The binder covers a largely helical surface of a DUF721 domain-containing protein from unclassified Acidobacteriota, where aliphatic and aromatic side chains lie among polar and basic ones. It is a 117-residue nanobody, and both chains are numbered sequentially rather than by an antibody scheme.

Target sequence: MVPIQHFAGSVLAELVRRQPASKERTSFAWSLAVGPALARVTTVELDQGVLAVRAKDRRWIPEIERARDVVLQKMQQLLGRDEVKKIKTRH

Starting nanobody: EVQLVESGGGLVQPGGSLTLSCAASGFTISSYDTAWYRQAPGKKRELVAYITASGATIYMKSVKGRFTISRDNAKNSVYLQMNSLRAEDTAVYYCAAIDQARNIEYWGQGTLVTVSS

Folding the sequences together gives this model.
């Protein structure tokens, strides 16, 4: 079994960007950006460049906020720099 | 030993259906993102469908609504349900498991799907 690290990353980002804007596209990008543990305990909505993140329990909010800048960068890479400007968290 | 083994390919008429299976051994498939890719002769390999470890899915435009990726954790397997098959779906289909933390992909050997009258 041979790893192909670069193939999936670039092809996946292109596939995501070519999708019409939708809640499904945003949720998929979020799942990639934060990994499965946080994705299972959060939901997201994107409106006018603001990604609203709702955690199932407020104890997850510090972990999300600690990762905020990294996650924002990943979301911008997946969806486009103009599509995501800031992240807001809530419970 | 880590293995992914695809099965379920074959010859099918346009409009028909096939289910591809990808059985994982040596690791737990539910801990990974997984995907189906395809490559037609003389063409670049393309991502068909992707399912994250948390269950989010995305599909290439030409297959959305016709193909469904799914995972059965009890069988340690990933599936691609292909409906309303068209000639342009003819390709070798590959299953992949993706370790996002390490930027590593593991691939199966492929299974051929031929859609022809």
């Amino acid at each position: 079994m041979v790893p192909i690290q670069h193939f999936a990353g670039s092809v996946l980002a292109e596939l995501v960007r070519r999708q019409p804007a939708s809640k499904e596209r945003t949720s998929f990008a979020w799942s990639l950006a934060v990994g499965p543990a946080l994705a299972r305990v959060t939901t997201v909505e994107l409106d006018q460049g603001v990604l609203a993140v709702r955690a199932k329990d407020r104890r997850w909010i510090p972990e999300i906020e600690r990762a905020r800048d990294v996650v924002l960068q990943k979301m911008q890479q997946l969806l486009g720099r103009d599509e995501v400007k800031k992240i807001k968290t809530r419970h | 030993e880590v293995q992914l083994v695809e099965s379920g390919g074959g010859l099918v008429q346009p409009g028909g259906s096939l289910t591809l299976s990808c059985a994982a051994s040596g690791f737990t498939i539910s801990s990974y993102d997984t995907a189906w890719y395809r490559q037609a002769p003389g063409k670049k390999r393309e991502l068909v469908a992707y399912i994250t470890a948390s269950g989010a899915t995305i599909y290439m435009k030409s297959v959305k609504g016709r193909f469904t990726i799914s995972r059965d954790n009890a069988k340690n397997s990933v599936y691609l349900q292909m409906n309303s098959l068209r000639a342009e779906d003819t390709a070798v289909y590959y299953c992949a498991a993706i370790d996002q933390a390490r930027n590593i992909e593991y691939w199966g050997q492929g299974t051929l799907v031929t859609v022809s009258s």

Structures and outcomes are both computed, so each verdict reflects a predicted interface rather than a measured affinity. Every round mutates the reference, the best design so far, and is compared with it.

Round 1 combines p.Ala56Leu in CDR2 with p.Asn103Gly in CDR3, and the predicted effect on binding is a reduction. In the reference, Ala56 rests against target Phe28 and Asn103 against target Gln5. Leucine adds bulk, while glycine removes a side chain and may loosen the loop. The variant has no reliably modelled pose, and the two effects cannot be separated.

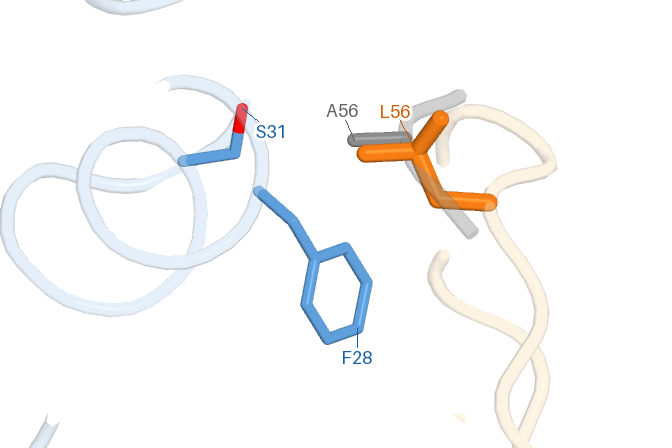
Mutation p.Ala56Leu beside target Phe28 and Ser31, with the old side chain in gray, the new one in orange and target residues in blue. Each close-up shows one of several predicted models, with close polar atoms joined by dashes; the text follows the consensus of the predictions, so the two can differ.

Round 2 introduces p.Ile58Phe: a worse predicted binder. Ile58 of CDR2 fits against target Val16, Gln19 and Phe28. Phenylalanine is also hydrophobic, so its larger, rigid ring may be the wrong shape for this site, although its placement is uncertain.

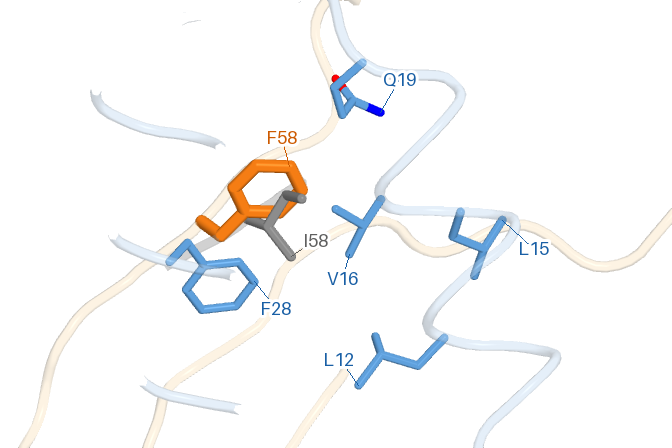
Mutation p.Ile58Phe among target Leu15, Val16, Gln19 and Phe28.

In the round 3 variant, carrying p.Ser54Tyr and p.Glu105Ala, the modelled interaction is greatly weakened. Ser54 of CDR2 hydrogen-bonds to target Ser31, and Glu105 of CDR3 to the backbone of target Ala8. Alanine has no polar side chain and tyrosine holds its hydroxyl much farther out, so both bonds may be lost, but no dependable complex confirms this.

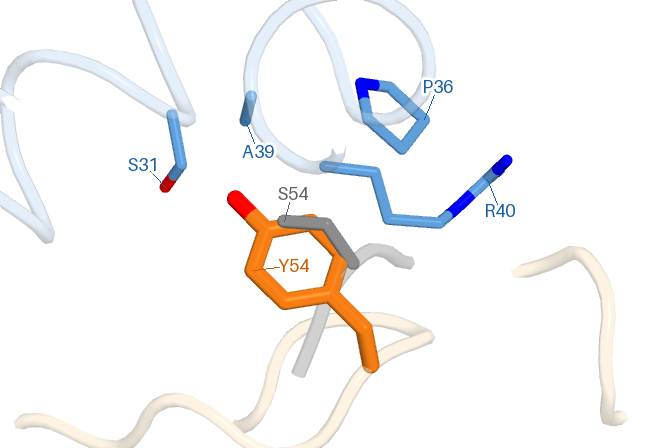
Mutation p.Ser54Tyr near target Ser31, Pro36, Ala39 and Arg40.

In round 4, p.Ser54Val and p.Ile58Ala together sharply reduce predicted affinity. Valine lacks the hydroxyl that bonds to target Ser31, and alanine probably leaves a gap beside target Val16, Gln19 and Phe28. The new contacts are unresolved, as is each mutation's share of the loss.

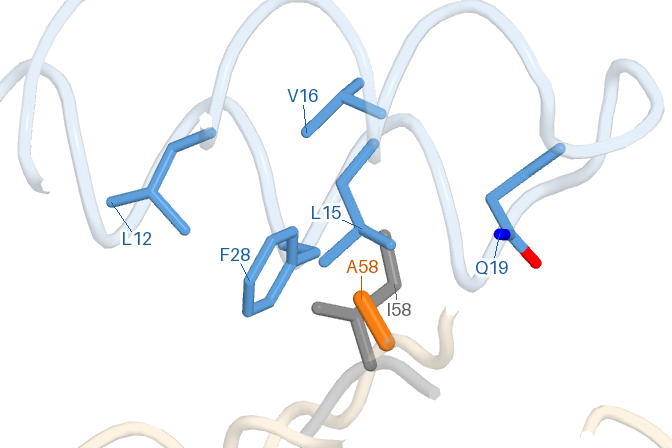
Mutation p.Ile58Ala facing target Leu15, Val16, Gln19 and Phe28.

With p.Ile58Gln and p.Glu105Asn in place in round 5, the nanobody is expected to bind less well. Glutamine brings an amide into the mostly nonpolar site of Ile58, and asparagine may be too short to reach the backbone of target Ala8. Both explanations are inferences, since the variant cannot be placed with confidence.

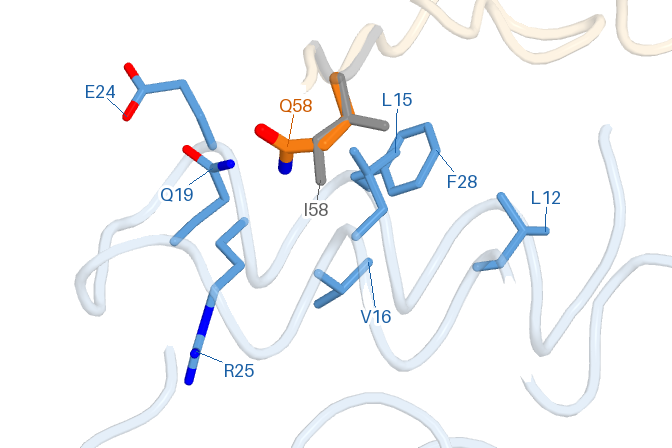
Mutation p.Ile58Gln with target residues including Val16, Gln19, Arg25 and Phe28.

Round 6 brings p.Ser30Arg, p.Tyr50Ile and p.Asn103Asp, whose joint effect on predicted binding is a large reduction. Tyr50 of CDR2 spans target Leu12, Phe28 and Leu32, a patch that isoleucine may cover poorly. Ser30 of CDR1 grazes target Arg40, which an arginine could repel, and aspartate adds a charge where Asn103 meets target Gln5. No trustworthy pose distinguishes these possibilities.

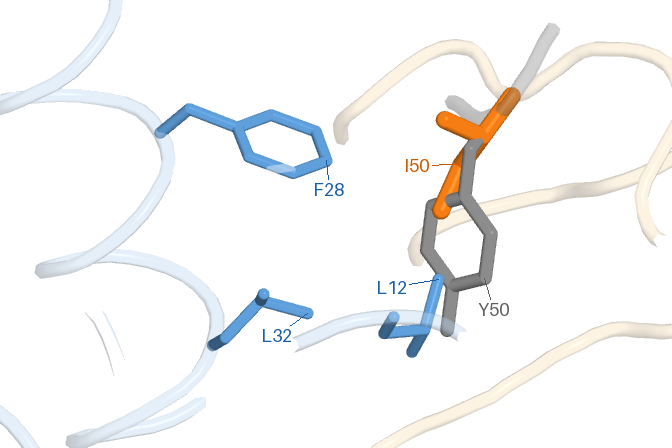
Mutation p.Tyr50Ile over target Leu12, Phe28 and Leu32.

Round 7 alters CDR2 with p.Tyr50Arg, p.Thr52Ser and p.Tyr59Val: a poorer binder by prediction. Arginine puts a charge where Tyr50 covers hydrophobic surface, and serine removes a methyl group near target Phe28. Tyr59 bonds to target Gln19 through its backbone, which valine could in principle still do. The variant's arrangement on the target is uncertain.

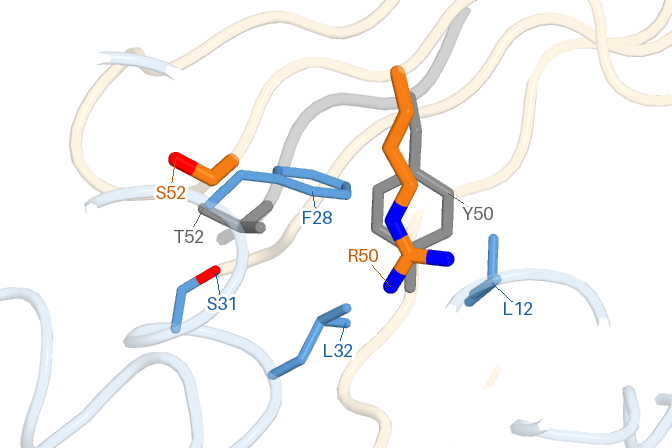
Mutations p.Tyr50Arg and p.Thr52Ser beside target Leu12, Phe28, Ser31 and Leu32.

In the p.Thr52Asp variant of round 8's comparison the modelled interaction is considered separately below.That mutation belongs to round 9, however, and not to round 8, whose variant carries p.Ile58Trp and p.Glu105Met and has a much weaker modelled interaction. The indole probably crowds the site that Ile58 fills, and methionine cannot reproduce the hydrogen bond to target Ala8. No convincing complex forms, and neither mutation is isolated.

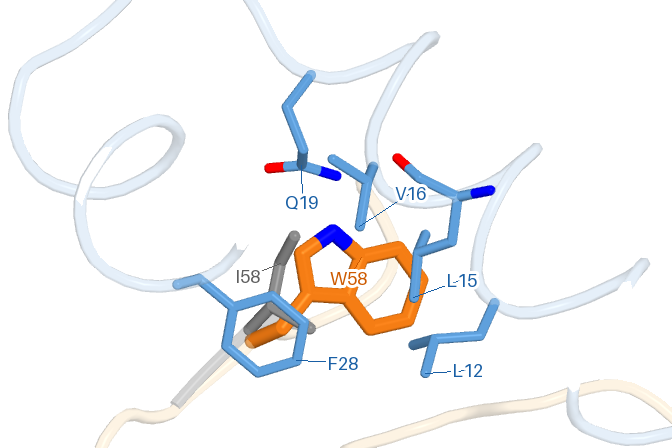
Mutation p.Ile58Trp, laid onto the reference pose, among target Leu15, Val16, Gln19 and Phe28.

In round 9, the single mutation p.Thr52Asp greatly reduces predicted affinity. Threonine offers nonpolar surface to target Phe28 and a hydrogen bond to target Ser31. The aspartate variant has no clear pose, but partly burying a carboxylate beside that ring would plausibly be costly.

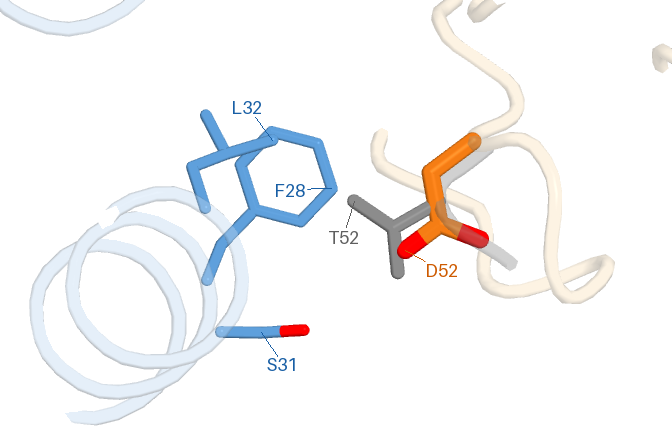
Mutation p.Thr52Asp next to target Phe28, Ser31 and Leu32.

With p.Glu105Ile in round 10, the nanobody is expected to bind about as well as before. The hydrogen bond and packing at target Ala8 disappear, isoleucine finds no stable partner, and framework Leu47 loses target Val11 and Leu12. The glutamate's bond thus appears dispensable. The starting design remains the reference.

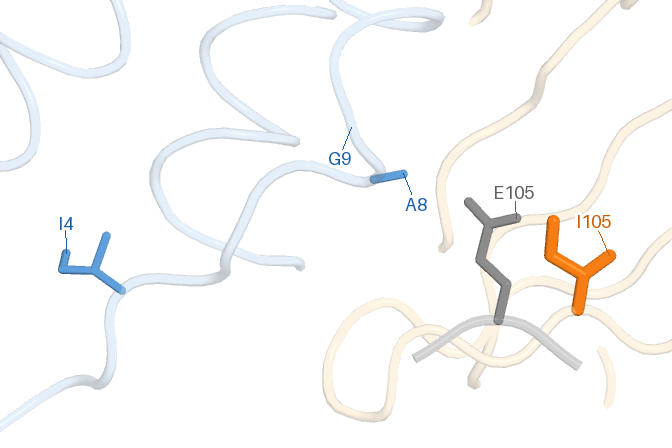
Mutation p.Glu105Ile near target Ile4, Ala8 and Gly9.

Round 11 pairs p.Ser30Trp with p.Ser31Asp in CDR1, and the predicted effect on binding is an improvement. Where Ser30 only brushes target Arg40, Trp30 lies against it and adds a backbone hydrogen bond, a pairing that suits an aromatic ring and a cation. Binder position 31 has no steady contact before or after, although its new charge could contribute. Framework Tyr37 gains target Ala8, while Leu47 loses target Val11. Both mutations are carried forward.

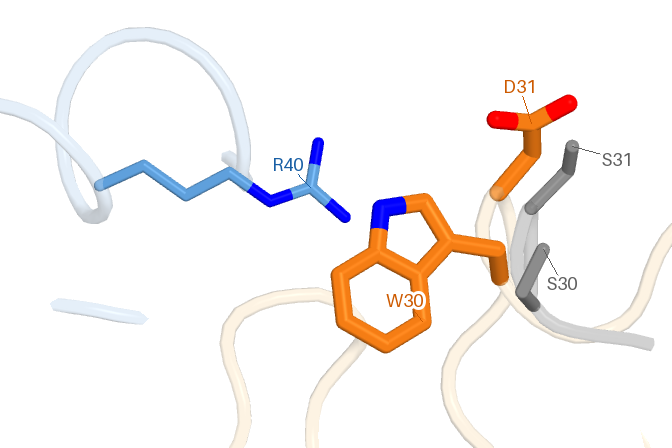
Mutations p.Ser30Trp and p.Ser31Asp with target Arg40.

Round 12 introduces p.Thr52Val: essentially no change in predicted binding. Valine keeps the threonine's contacts with target Phe28 and Leu32, but target Ser31 loses its hydrogen bonds to binder positions 52 and 54. Taken with round 9, this suggests that a compact, uncharged side chain matters more than the hydroxyl. The reference keeps Thr52.

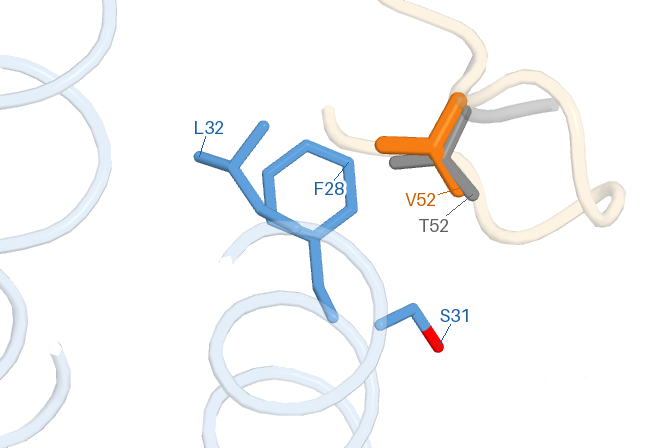
Mutation p.Thr52Val against target Phe28, Ser31 and Leu32.

In the round 13 variant, with p.Ser54Val, p.Ile58Leu and p.Gln100Leu, the modelled interaction is strengthened. Val54 gives up the bond to target Ser31 and lies against target Ala39 and Arg40. Leu58 exchanges target Val16 for Leu15, and in CDR3 the glancing contacts of Gln100 give way to Leu100 packing against target Gly9 and Leu32. Binder Asp99 and Ala101 also reach target Pro36 and Val34, respectively. The added packing apparently outweighs further losses, namely the hydrogen bonds of binder Thr52 and Tyr59 and the contact of Leu47 with target Leu12, as well as the approach of framework Arg71 to target Arg40. All three mutations enter the reference, with none individually credited.

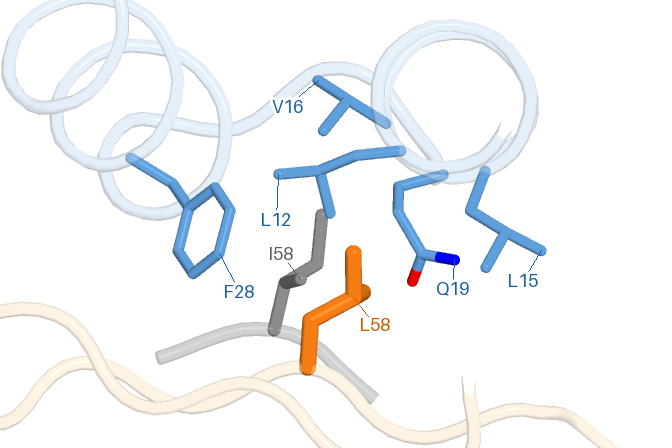
Mutation p.Ile58Leu among target Leu15, Val16, Gln19 and Phe28.

In round 14, p.Ala53Tyr in CDR2 severely reduces predicted affinity. Ala53 touches target Pro36 and bonds through its backbone to target Arg40. Tyrosine contacts both, bonds to their backbones and reaches target Ala39. However, Trp30 loses its bond to target Arg40 and Val54 loses its packing, suggesting that the ring displaces its neighbours.

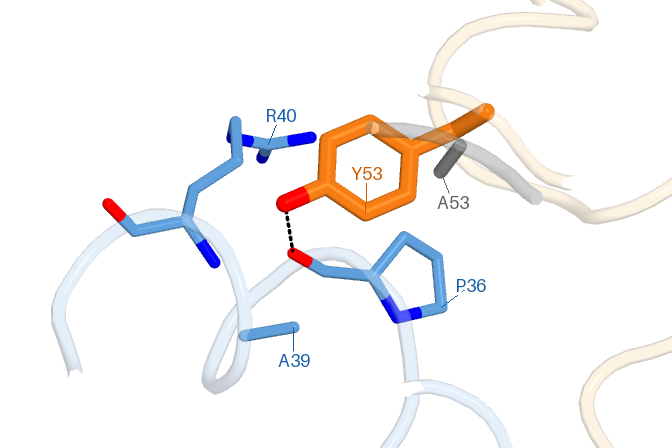
Mutation p.Ala53Tyr beside target Pro36, Ala39 and Arg40.

With p.Ala53Asp and p.Glu105His in round 15, the nanobody is expected to bind far worse. Glu105 now only skims target Ala8, so a charge where Ala53 meets target Pro36 is the likelier cause. The variant has no reliable pose, and histidine cannot be excluded.

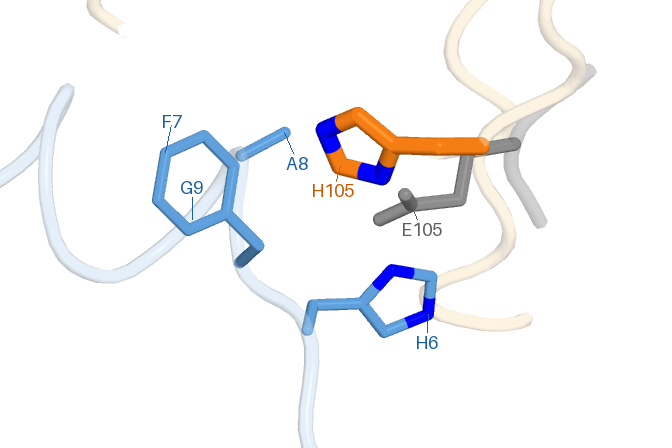
Mutation p.Glu105His, laid onto the reference pose, near target His6, Phe7, Ala8 and Gly9.

Round 16 changes CDR3 with p.Asp99Glu, p.Arg102Lys and p.Asn103Ser, and the computed effect on binding is a reduction. Position 99 touches target Pro36 in both designs, while positions 102 and 103 make no lasting contact in either. The contacts do not explain this result.

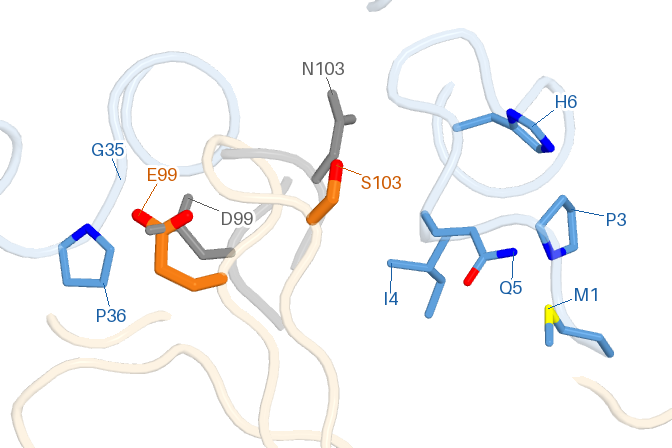
Mutations p.Asp99Glu and p.Asn103Ser with target residues including Gln5, Gly35 and Pro36.

Round 17 combines p.Thr57Trp, p.Leu58Thr and p.Ala101Trp: a far worse predicted binder. Threonine offers less nonpolar surface than Leu58 to target Leu15 and Phe28. The tryptophans may be hard to accommodate where Thr57 grazes target Phe28 and Ala101 sits against target Val34, although the new contacts cannot be established.

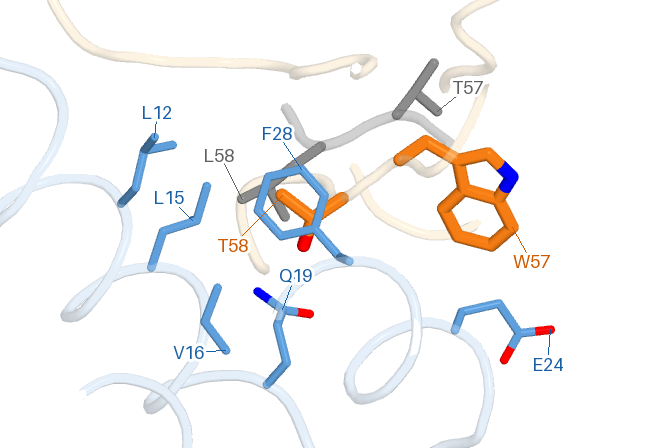
Mutations p.Leu58Thr and p.Thr57Trp near target Leu15, Gln19, Glu24 and Phe28.

In the p.Ala56Leu variant of round 18, the modelled interaction is strengthened. Leucine keeps the alanine's contact with target Phe28 and extends to target Ser27, probably burying more of the helix. Binder Glu105 and Trp107 also gain target Gln5 and Ile4, respectively. The loss in round 1 may therefore reflect p.Asn103Gly or the different background. Leu56 joins the reference.

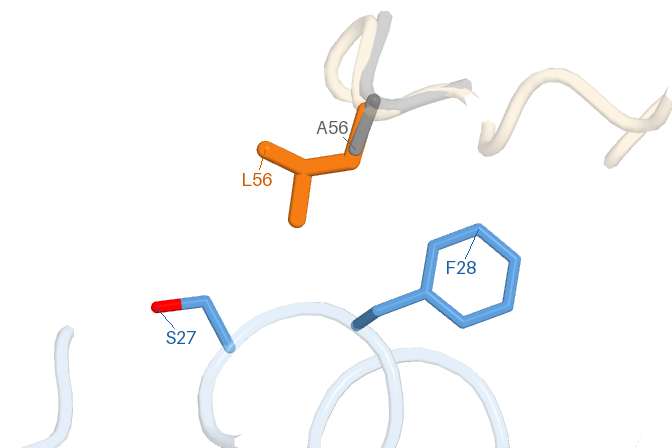
Mutation p.Ala56Leu alongside target Ser27 and Phe28.

In round 19, p.Leu58Lys strongly reduces predicted affinity. Lysine still touches target Leu15, Gln19 and Phe28 and adds a hydrogen bond to that glutamine, while framework Leu47 loses target Leu15. The cost of holding a charge in a mostly hydrophobic site probably exceeds the value of the new bond, and Leu58 is retained.

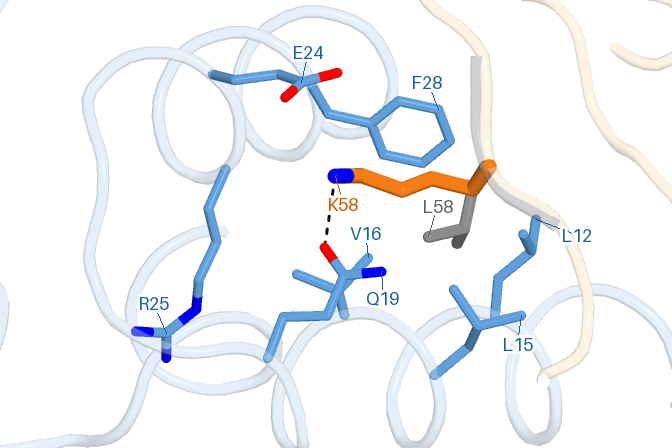
Mutation p.Leu58Lys among target Leu15, Gln19, Glu24, Arg25 and Phe28.

The best design overall is that of round 18, carrying p.Ser30Trp, p.Ser31Asp, p.Ser54Val, p.Ala56Leu, p.Ile58Leu and p.Gln100Leu. Its interface is confidently modelled, and it is predicted to bind far better than the starting nanobody.

Final sequence: EVQLVESGGGLVQPGGSLTLSCAASGFTIWDYDTAWYRQAPGKKRELVAYITAVGLTLYMKSVKGRFTISRDNAKNSVYLQMNSLRAEDTAVYYCAAIDLARNIEYWGQGTLVTVSS

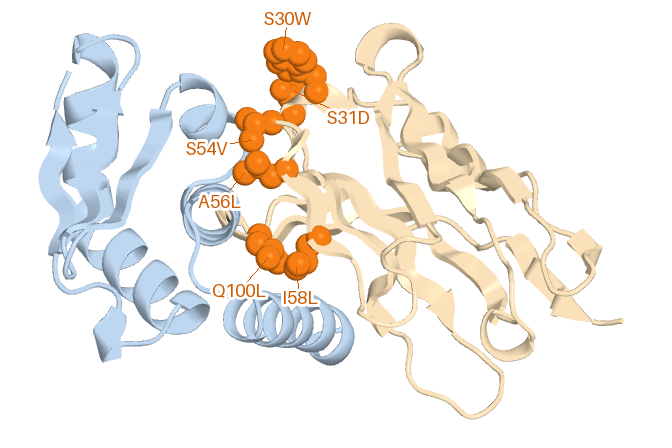
The final complex, with the target in pale blue, the binder in pale orange and side chains that differ from the start as orange spheres.

Against this target, the predictions favor well-fitted nonpolar packing by CDR2 around target Phe28: an aromatic Tyr50, a compact threonine or valine at 52, and leucines at 56 and 58. Around target Pro36, Ala39 and Arg40, they favor a small Ala53 accompanied by Trp30 and Val54. Leu100 extends the interface in CDR3, while framework Tyr37, Arg45, Leu47 and Trp107 cover the target's N-terminal region. The evidence for Trp30, Tyr50, Val54 and Leu100, and for leucine over isoleucine at 58, comes only from combined mutations.

The predictions disfavor aspartate at binder position 52, a bulky ring at 53, and an aromatic or positively charged side chain at 58. They tolerate losing the hydrogen bonds to target Ser31 and Ala8, and added hydrogen bonds do not appear to compensate for crowding or a buried charge.